# Swapping side chains on a minibinder for a Bifidobacterium phosphatase domain protein

The target is a phosphotyrosine protein phosphatase I domain-containing protein from Bifidobacterium.

Target sequence: MRIMFVCHGNVCRSALSEYLLRDALPNVTVTSSGLLYFEGHPMERHYVRELASHHIDGTPHRSRHITDAMVDGNNAILVFTDAQLSELLQEYPMAARKTYLIDDFANLAHACLSDGDFAQAATIGERFEIMQMNEPFKRPTLPRAKEIEDPYGGTDALYTEVAQAIEANIRTIADALTK

Starting binder: MSEEELERLVEEFARWWAAIYRSGKSLEKAEKLARVLAESDNIKDKIYVKALRRMLREARRELERRRR

Structure prediction before any mutation:
Amino acid sequence: MRIMFVCHGNVCRSALSEYLLRDALPNVTVTSSGLLYFEGHPMERHYVRELASHHIDGTPHRSRHITDAMVDGNNAILVFTDAQLSELLQEYPMAARKTYLIDDFANLAHACLSDGDFAQAATIGERFEIMQMNEPFKRPTLPRAKEIEDPYGGTDALYTEVAQAIEANIRTIADALTK
Amino acid sequence: MSEEELERLVEEFARWWAAIYRSGKSLEKAEKLARVLAESDNIKDKIYVKALRRMLREARRELERRRR
Repeated sequence: MRIMFVCHGNVCRSALSEYLLRDALPNVTVTSSGLLYFEGHPMERHYVRELASHHIDGTPHRSRHITDAMVDGNNAILVFTDAQLSELLQEYPMAARKTYLIDDFANLAHACLSDGDFAQAATIGERFEIMQMNEPFKRPTLPRAKEIEDPYGGTDALYTEVAQAIEANIRTIADALTK
Repeated sequence: MSEEELERLVEEFARWWAAIYRSGKSLEKAEKLARVLAESDNIKDKIYVKALRRMLREARRELERRRR
């Protein structure tokens, strides 16, 4: 099972999400990339510190620009805003079925867990397949997905709010795919 | 994304949804989903609405053919 997070610069939201989910789900291959050409840059320092508080080392991270191979090689692609969804699908229209807002993915995974839909699933990959099959039946009752804005260049409070929103989504996803 | 790419995606999703709803046995749920997603402004939901409506039209035509 392969999951890729995508934001604009690949130094804040997608980088933080990669490291948090990889730590929570060691049997899942987790990567990240950015829609902007902004390669080789380290994770933003607020989020290096945030990960350190969870005993996770974010310093190896280097930003990457999204490629065709990355899009094709992942089972799910998670973005943070409707604008990012639109930008990604304009360039990679064939990814439409596997690209989600992170909050949509979390809400769907939680609904499937709560409804007992994973009872016969043996693997995380099987749980994801069940999520895709059940999305049409769950979606009318799911909460509206919350966007997660870009914290870059913002206040310390904004970085904290964005990190908390990401951590909540990651917790929900990891719990739904393992419990 | 060009109009041709959009139409190809709509066709592919309509086939995918047809396989799902055939196994799920509920065209009513697909109609409800199309109405819910029609209120959304994002591009993925717009593609889904078009695909669901195409799938629903084809499913109804197939049911009519079976009754003849």

Every structure and outcome here is a computer prediction, and no binding has been measured.

## E12P+Y21S

This mutant scores below its parent, the starting binder, and the model cannot place it reliably on the target. In the parent, Glu12 in helix 1 makes no lasting contact, while the loop residue Tyr21 rests against the target's Pro136 and Phe137. Proline may disrupt the helix, and serine is probably too small to replace a ring, but the two effects cannot be separated.

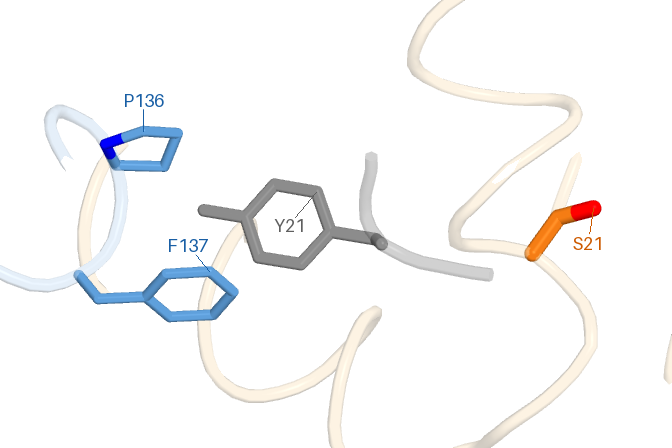
Y21S overlaid on the parent's pose, with the old side chain in gray, the new one in orange, and target residues Pro136 and Phe137 in blue. Here and below, any dashes link polar atoms that lie close in one sampled model; the text follows the consensus of the predictions, so the two can differ.

## W17F

W17F scores above the parent and takes its place. Both rings sit against the target's Pro136 from helix 1, and elsewhere the binder's Lys44 gains a hydrogen bond to the backbone of target Ala96. The smaller ring may let the binder settle more comfortably, though the unchanged local contact offers little explanation.

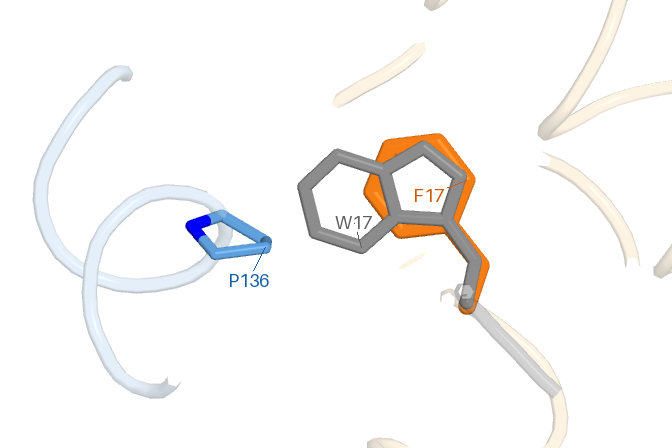
W17F beside the target's Pro136.

## E5T

With E5T, the design scores above the parent, and the swap is kept. Glu5, in helix 1, lies against the target's Pro93, whereas threonine touches target Gln90 and hydrogen-bonds to it. The binder's Ser2 also forms hydrogen bonds with Gln90, and its Met1 moves from target Pro93 to Ser86. A short hydroxyl side chain suits a glutamine amide, and the resulting network plausibly outweighs the packing lost at target Ala96 and Asp82.

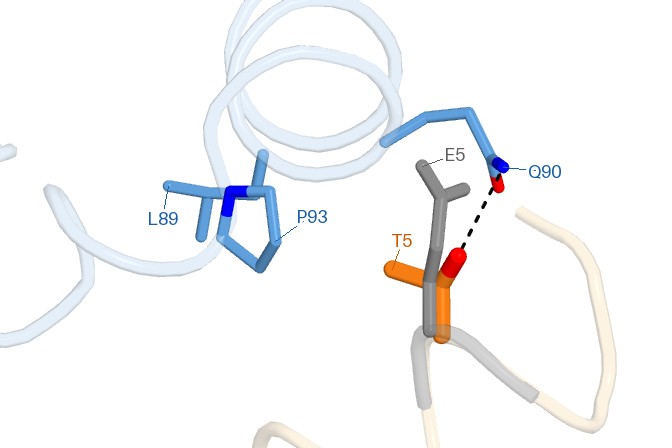
E5T near target Leu89, Gln90 and Pro93, with the old binder overlaid on the new pose.

## M1T

The M1T mutant scores below the parent. Methionine at the binder's tip reaches the target's Ser86, but threonine finds no stable partner, and the binder's Ser2 and Thr5 lose their hydrogen bonds to target Gln90. The longer side chain may hold the terminus where those bonds can form.

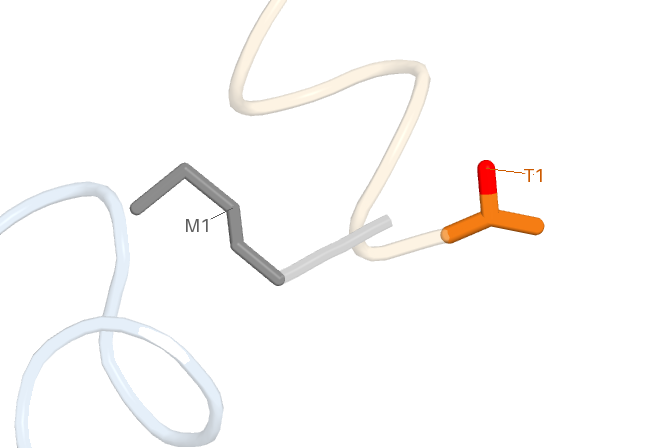
M1T, with the old binder overlaid on the new pose and no target residue near enough to draw.

## L37I

L37I also scores below the parent. Leu37, in helix 2, nestles against the target's Arg139 and Pro140, and isoleucine keeps neither contact. The whole binder shifts, bringing helix 1 against target Met94 and breaking the bonds from binder Ser2 to target Gln90. Isoleucine branches closer to the backbone, which may be the wrong shape for this patch.

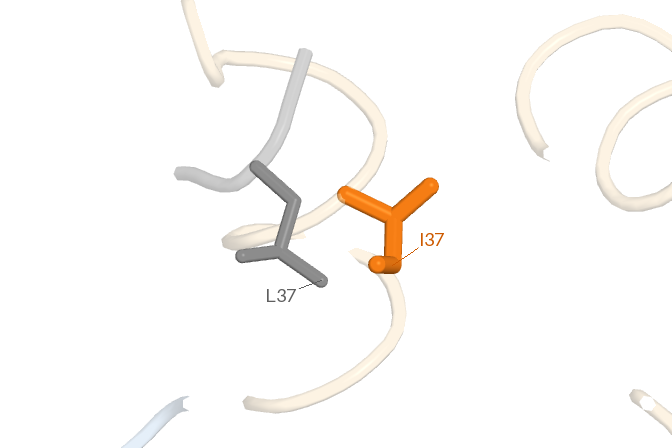
L37I, with the old binder superimposed on the new pose and no target residue within drawing range.

## S2A+F17M+Y48L

Together these swaps score far below the parent, leaving no dependable binding pose. In the parent, Ser2 hydrogen-bonds to target Gln90 and Phe17 covers target Pro136. Its Tyr48, in helix 3, lies across the target's Glu135, Pro136 and Arg139, with a hydrogen bond to Glu135. Losing the serine hydroxyl and both rings probably strips away too much support, though no single swap can be blamed.

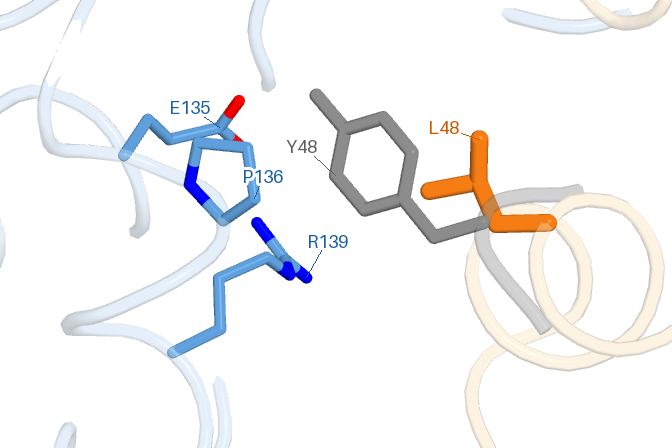
Y48L overlaid on the parent's pose, with target Glu135, Pro136 and Arg139.

## N42L

The single swap N42L scores far below the parent. Asn42, in the binder's loop before helix 3, hydrogen-bonds to the target's Arg139. Leucine's side chain cannot do that, and the mutant's placement becomes uncertain. The small polar amide may matter for the bond itself, for the shape of the loop, or both.

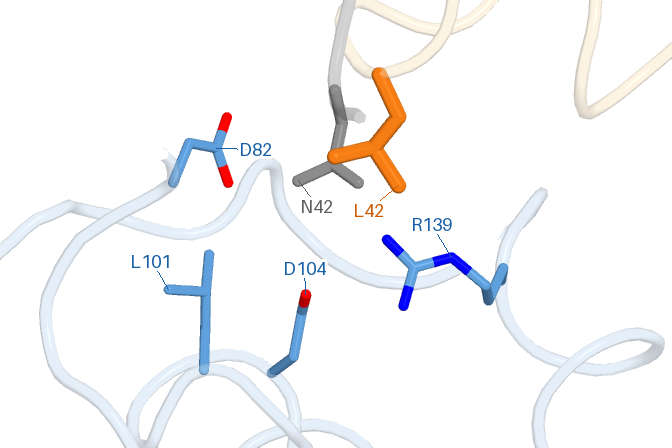
N42L overlaid on the parent's pose, among target Asp82, Leu101, Asp104 and Arg139.

## L9V+Y21F+L37F

This mutant scores above the parent, and all three swaps carry forward. Each new side chain keeps its predecessor's target partners: Leu89 and Pro93 for the binder's Val9, Phe137 for its Phe21, and Arg139 and Pro140 for its Phe37. Binder Lys44 gives up a hydrogen bond to the backbone of target Thr99 and meets Arg139, despite their like charges. A better nonpolar fit is plausible, but the contacts do not reveal which swap helps.

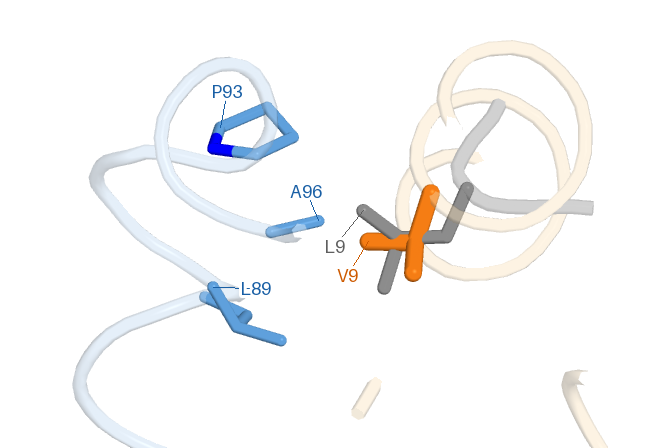
L9V with the target's Leu89, Pro93 and Ala96.

## V36H+F37L

V36H+F37L scores below the parent. In helix 2, His36 keeps valine's contact with target Pro140 and adds a hydrogen bond to its backbone. Next door, Leu37 still touches target Arg139 but lacks phenylalanine's contact with Pro140. Either swap could be responsible, and an extra hydrogen bond evidently does not guarantee a better design.

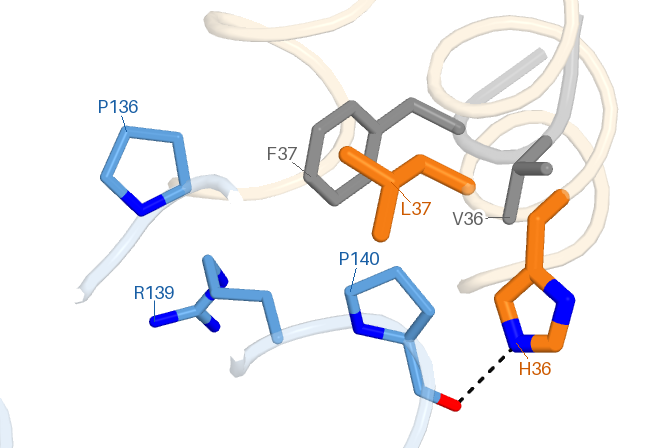
V36H and F37L beside target Pro136, Arg139 and Pro140.

## I43V

I43V scores about level with the parent, which stays. Ile43, at the start of helix 3, touches the target's Asp82. Valine keeps that contact, adds a backbone hydrogen bond to Asp82 and reaches target Leu85, while binder Leu33 loses touch with target Pro136. These changes may simply cancel out.

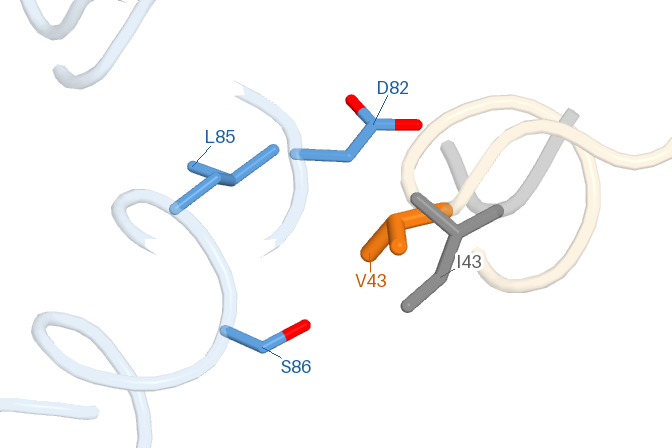
I43V near target Asp82, Leu85 and Ser86.

## W16G+F37L

The pair scores much the same as the parent and is not kept. Trp16, in helix 1, spans the target's Arg97, Gln132 and Pro136, whereas glycine only grazes Arg97. The binder's Leu37 likewise just brushes target Arg139, where phenylalanine also covers Pro140. The contacts do not explain why so much lost packing costs so little.

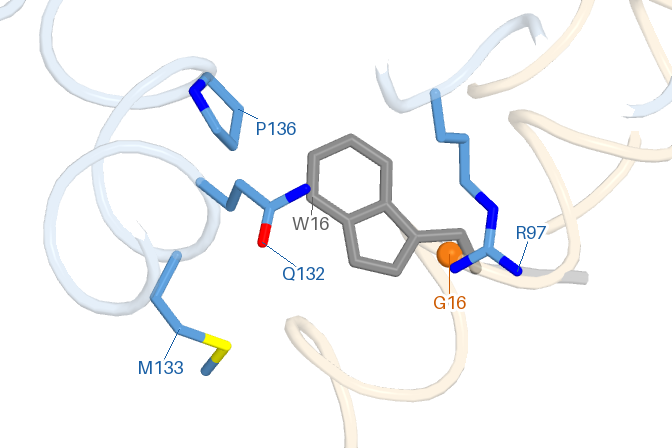
W16G with target Arg97, Gln132, Met133 and Pro136.

## F13W

With F13W, the design scores far below the parent. Either ring reaches from helix 1 to the target's Ala96 and Arg97, but in the mutant, Met1 leaves target Ser86 and Ser2 loses its bonds to target Gln90. The bulkier tryptophan may nudge the helix and pull the terminus out of position.

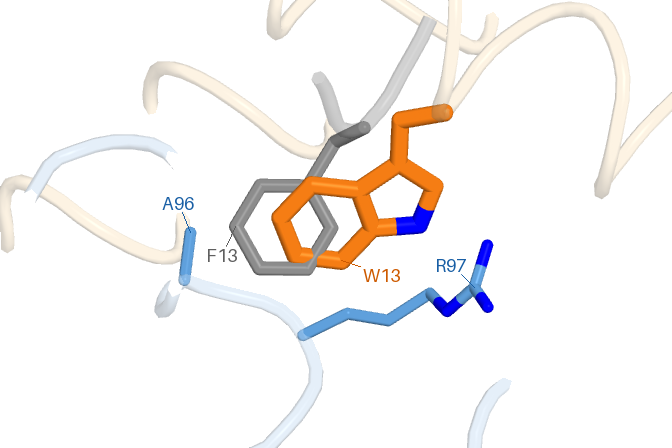
F13W against target Ala96 and Arg97.

## W16F+Y48F

W16F+Y48F scores above the parent and replaces it. The binder's Phe16 keeps target Arg97 and Gln132 and trades Pro136 for Met133. Its Phe48 loses tyrosine's hydrogen bond to target Glu135, but still lies against Glu135 and Arg139 and adds Pro136. The hydroxyl is therefore dispensable in this pairing. Plain rings may fit these surfaces better, though neither swap can be credited alone.

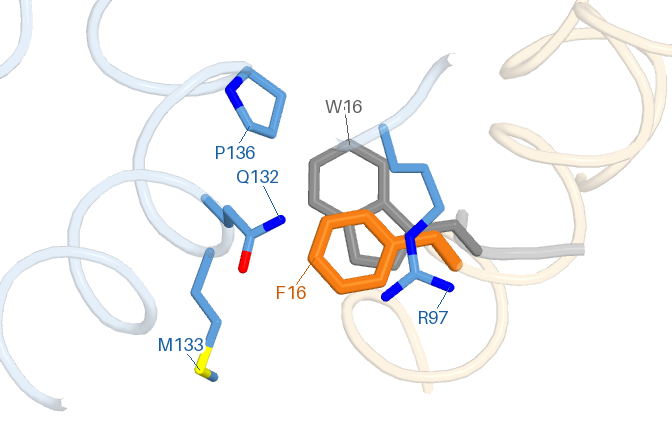
W16F among target Arg97, Gln132, Met133 and Pro136.

## E12A

E12A scores roughly even with the parent, so glutamate stays. The binder's Glu12 leans on target Met94 and Ala96, while alanine has only a glancing contact with Arg97. Binder Ser2 also loses its side-chain bond to target Gln90. The glutamate's contacts appear to contribute little.

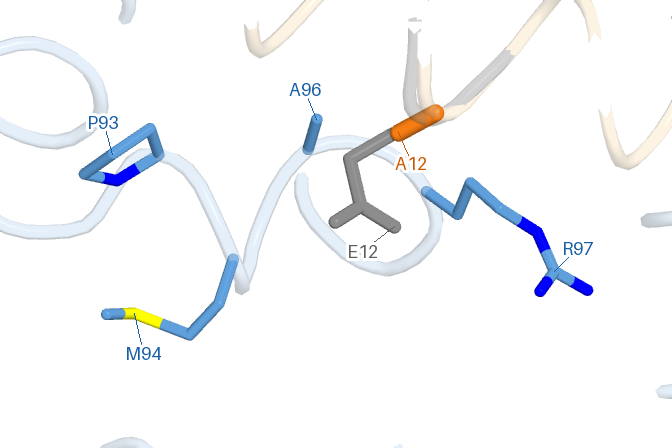
E12A near target Pro93, Met94, Ala96 and Arg97.

## N42A+I43V

This double mutant scores far below the parent, and the model finds no convincing way to seat it. In the parent, Asn42 bonds to target Arg139 and Ile43 touches target Asp82. Because I43V is neutral in an earlier parent, suspicion falls on the missing asparagine.

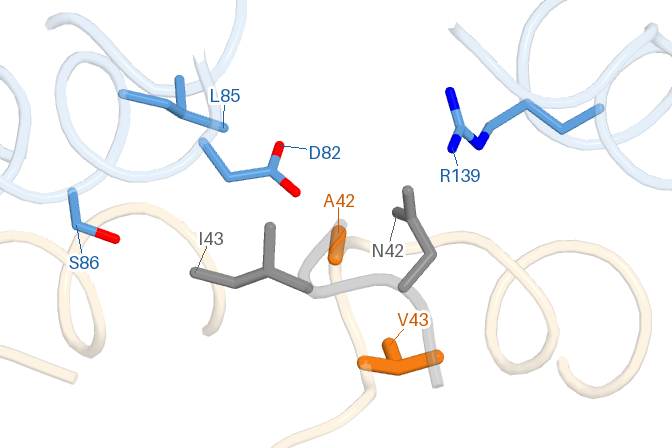
N42A and I43V overlaid on the parent's pose, with target Asp82, Leu85, Ser86 and Arg139.

## F48R

F48R scores far below the parent. Arginine forms a salt bridge with the target's Glu135, but gives up the ring's packing across Glu135, Pro136 and Arg139, and puts a positive charge near that last residue. Binder Ser2 also lets go of target Gln90. Lost packing and charge repulsion probably outweigh the new bridge.

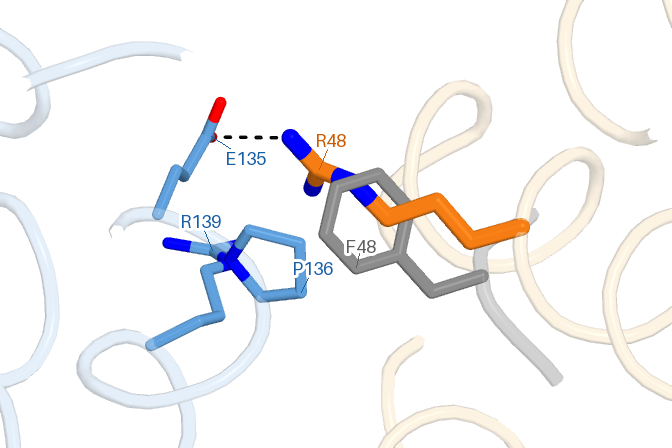
F48R with target Glu135, Pro136 and Arg139.

## N42A

On its own, N42A scores far below the parent. Alanine cannot supply asparagine's side-chain hydrogen bond to target Arg139, and no reliable pose emerges. This swap is thus enough to account for the result of N42A+I43V. Since both alanine and leucine fare badly, the loss seems to involve polarity or loop geometry more than size.

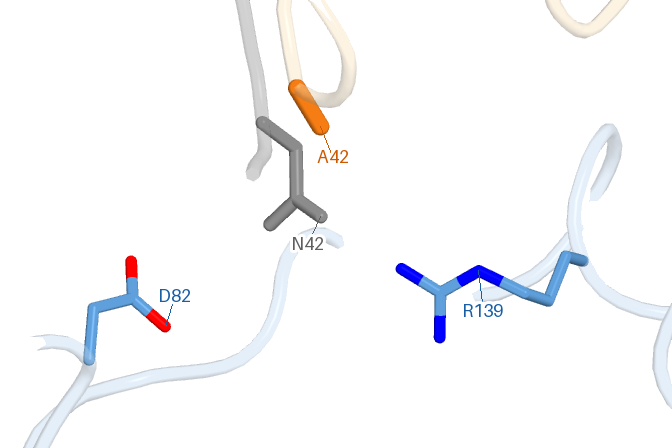
N42A overlaid on the parent's pose, beside target Asp82 and Arg139.

## The resulting design

The best design overall is the W16F+Y48F mutant, which carries E5T+L9V+W16F+W17F+Y21F+L37F+Y48F and scores far above the starting binder.

Final binder: MSEETLERVVEEFARFFAAIFRSGKSLEKAEKLARVFAESDNIKDKIFVKALRRMLREARRELERRRR

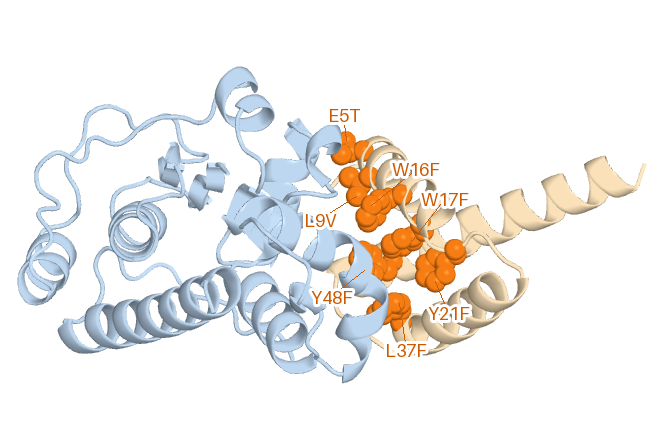
The final complex, with the target in pale blue, the binder in pale orange, and side chains that differ from the start as orange spheres.

## What this target wants from a binder

The predictions favor nonpolar cover over the target's stretch from Gln132 to Pro140, supplied here by phenylalanines at binder positions 16, 17, 21, 37 and 48. Only Phe17 shows its benefit in isolation, and positions 16 and 37 can shrink together at little cost. At the target's Ala96 and Arg97, binder position 13 likewise does better with phenylalanine than tryptophan.

Two polar sites also appear to carry the modelled interface. Target Arg139 takes a salt bridge from binder Asp45 and a hydrogen bond from binder Asn42, where asparagine is strongly favored over both replacements tried. Target Gln90 pairs with the small hydroxyl residues Ser2 and Thr5 of the binder, apparently helped by its long Met1.

For predicted binding, the things to avoid are nonpolar side chains at binder position 42, extra bulk at 13, isoleucine at 37, threonine at 1, and a positive charge in place of the ring at 48.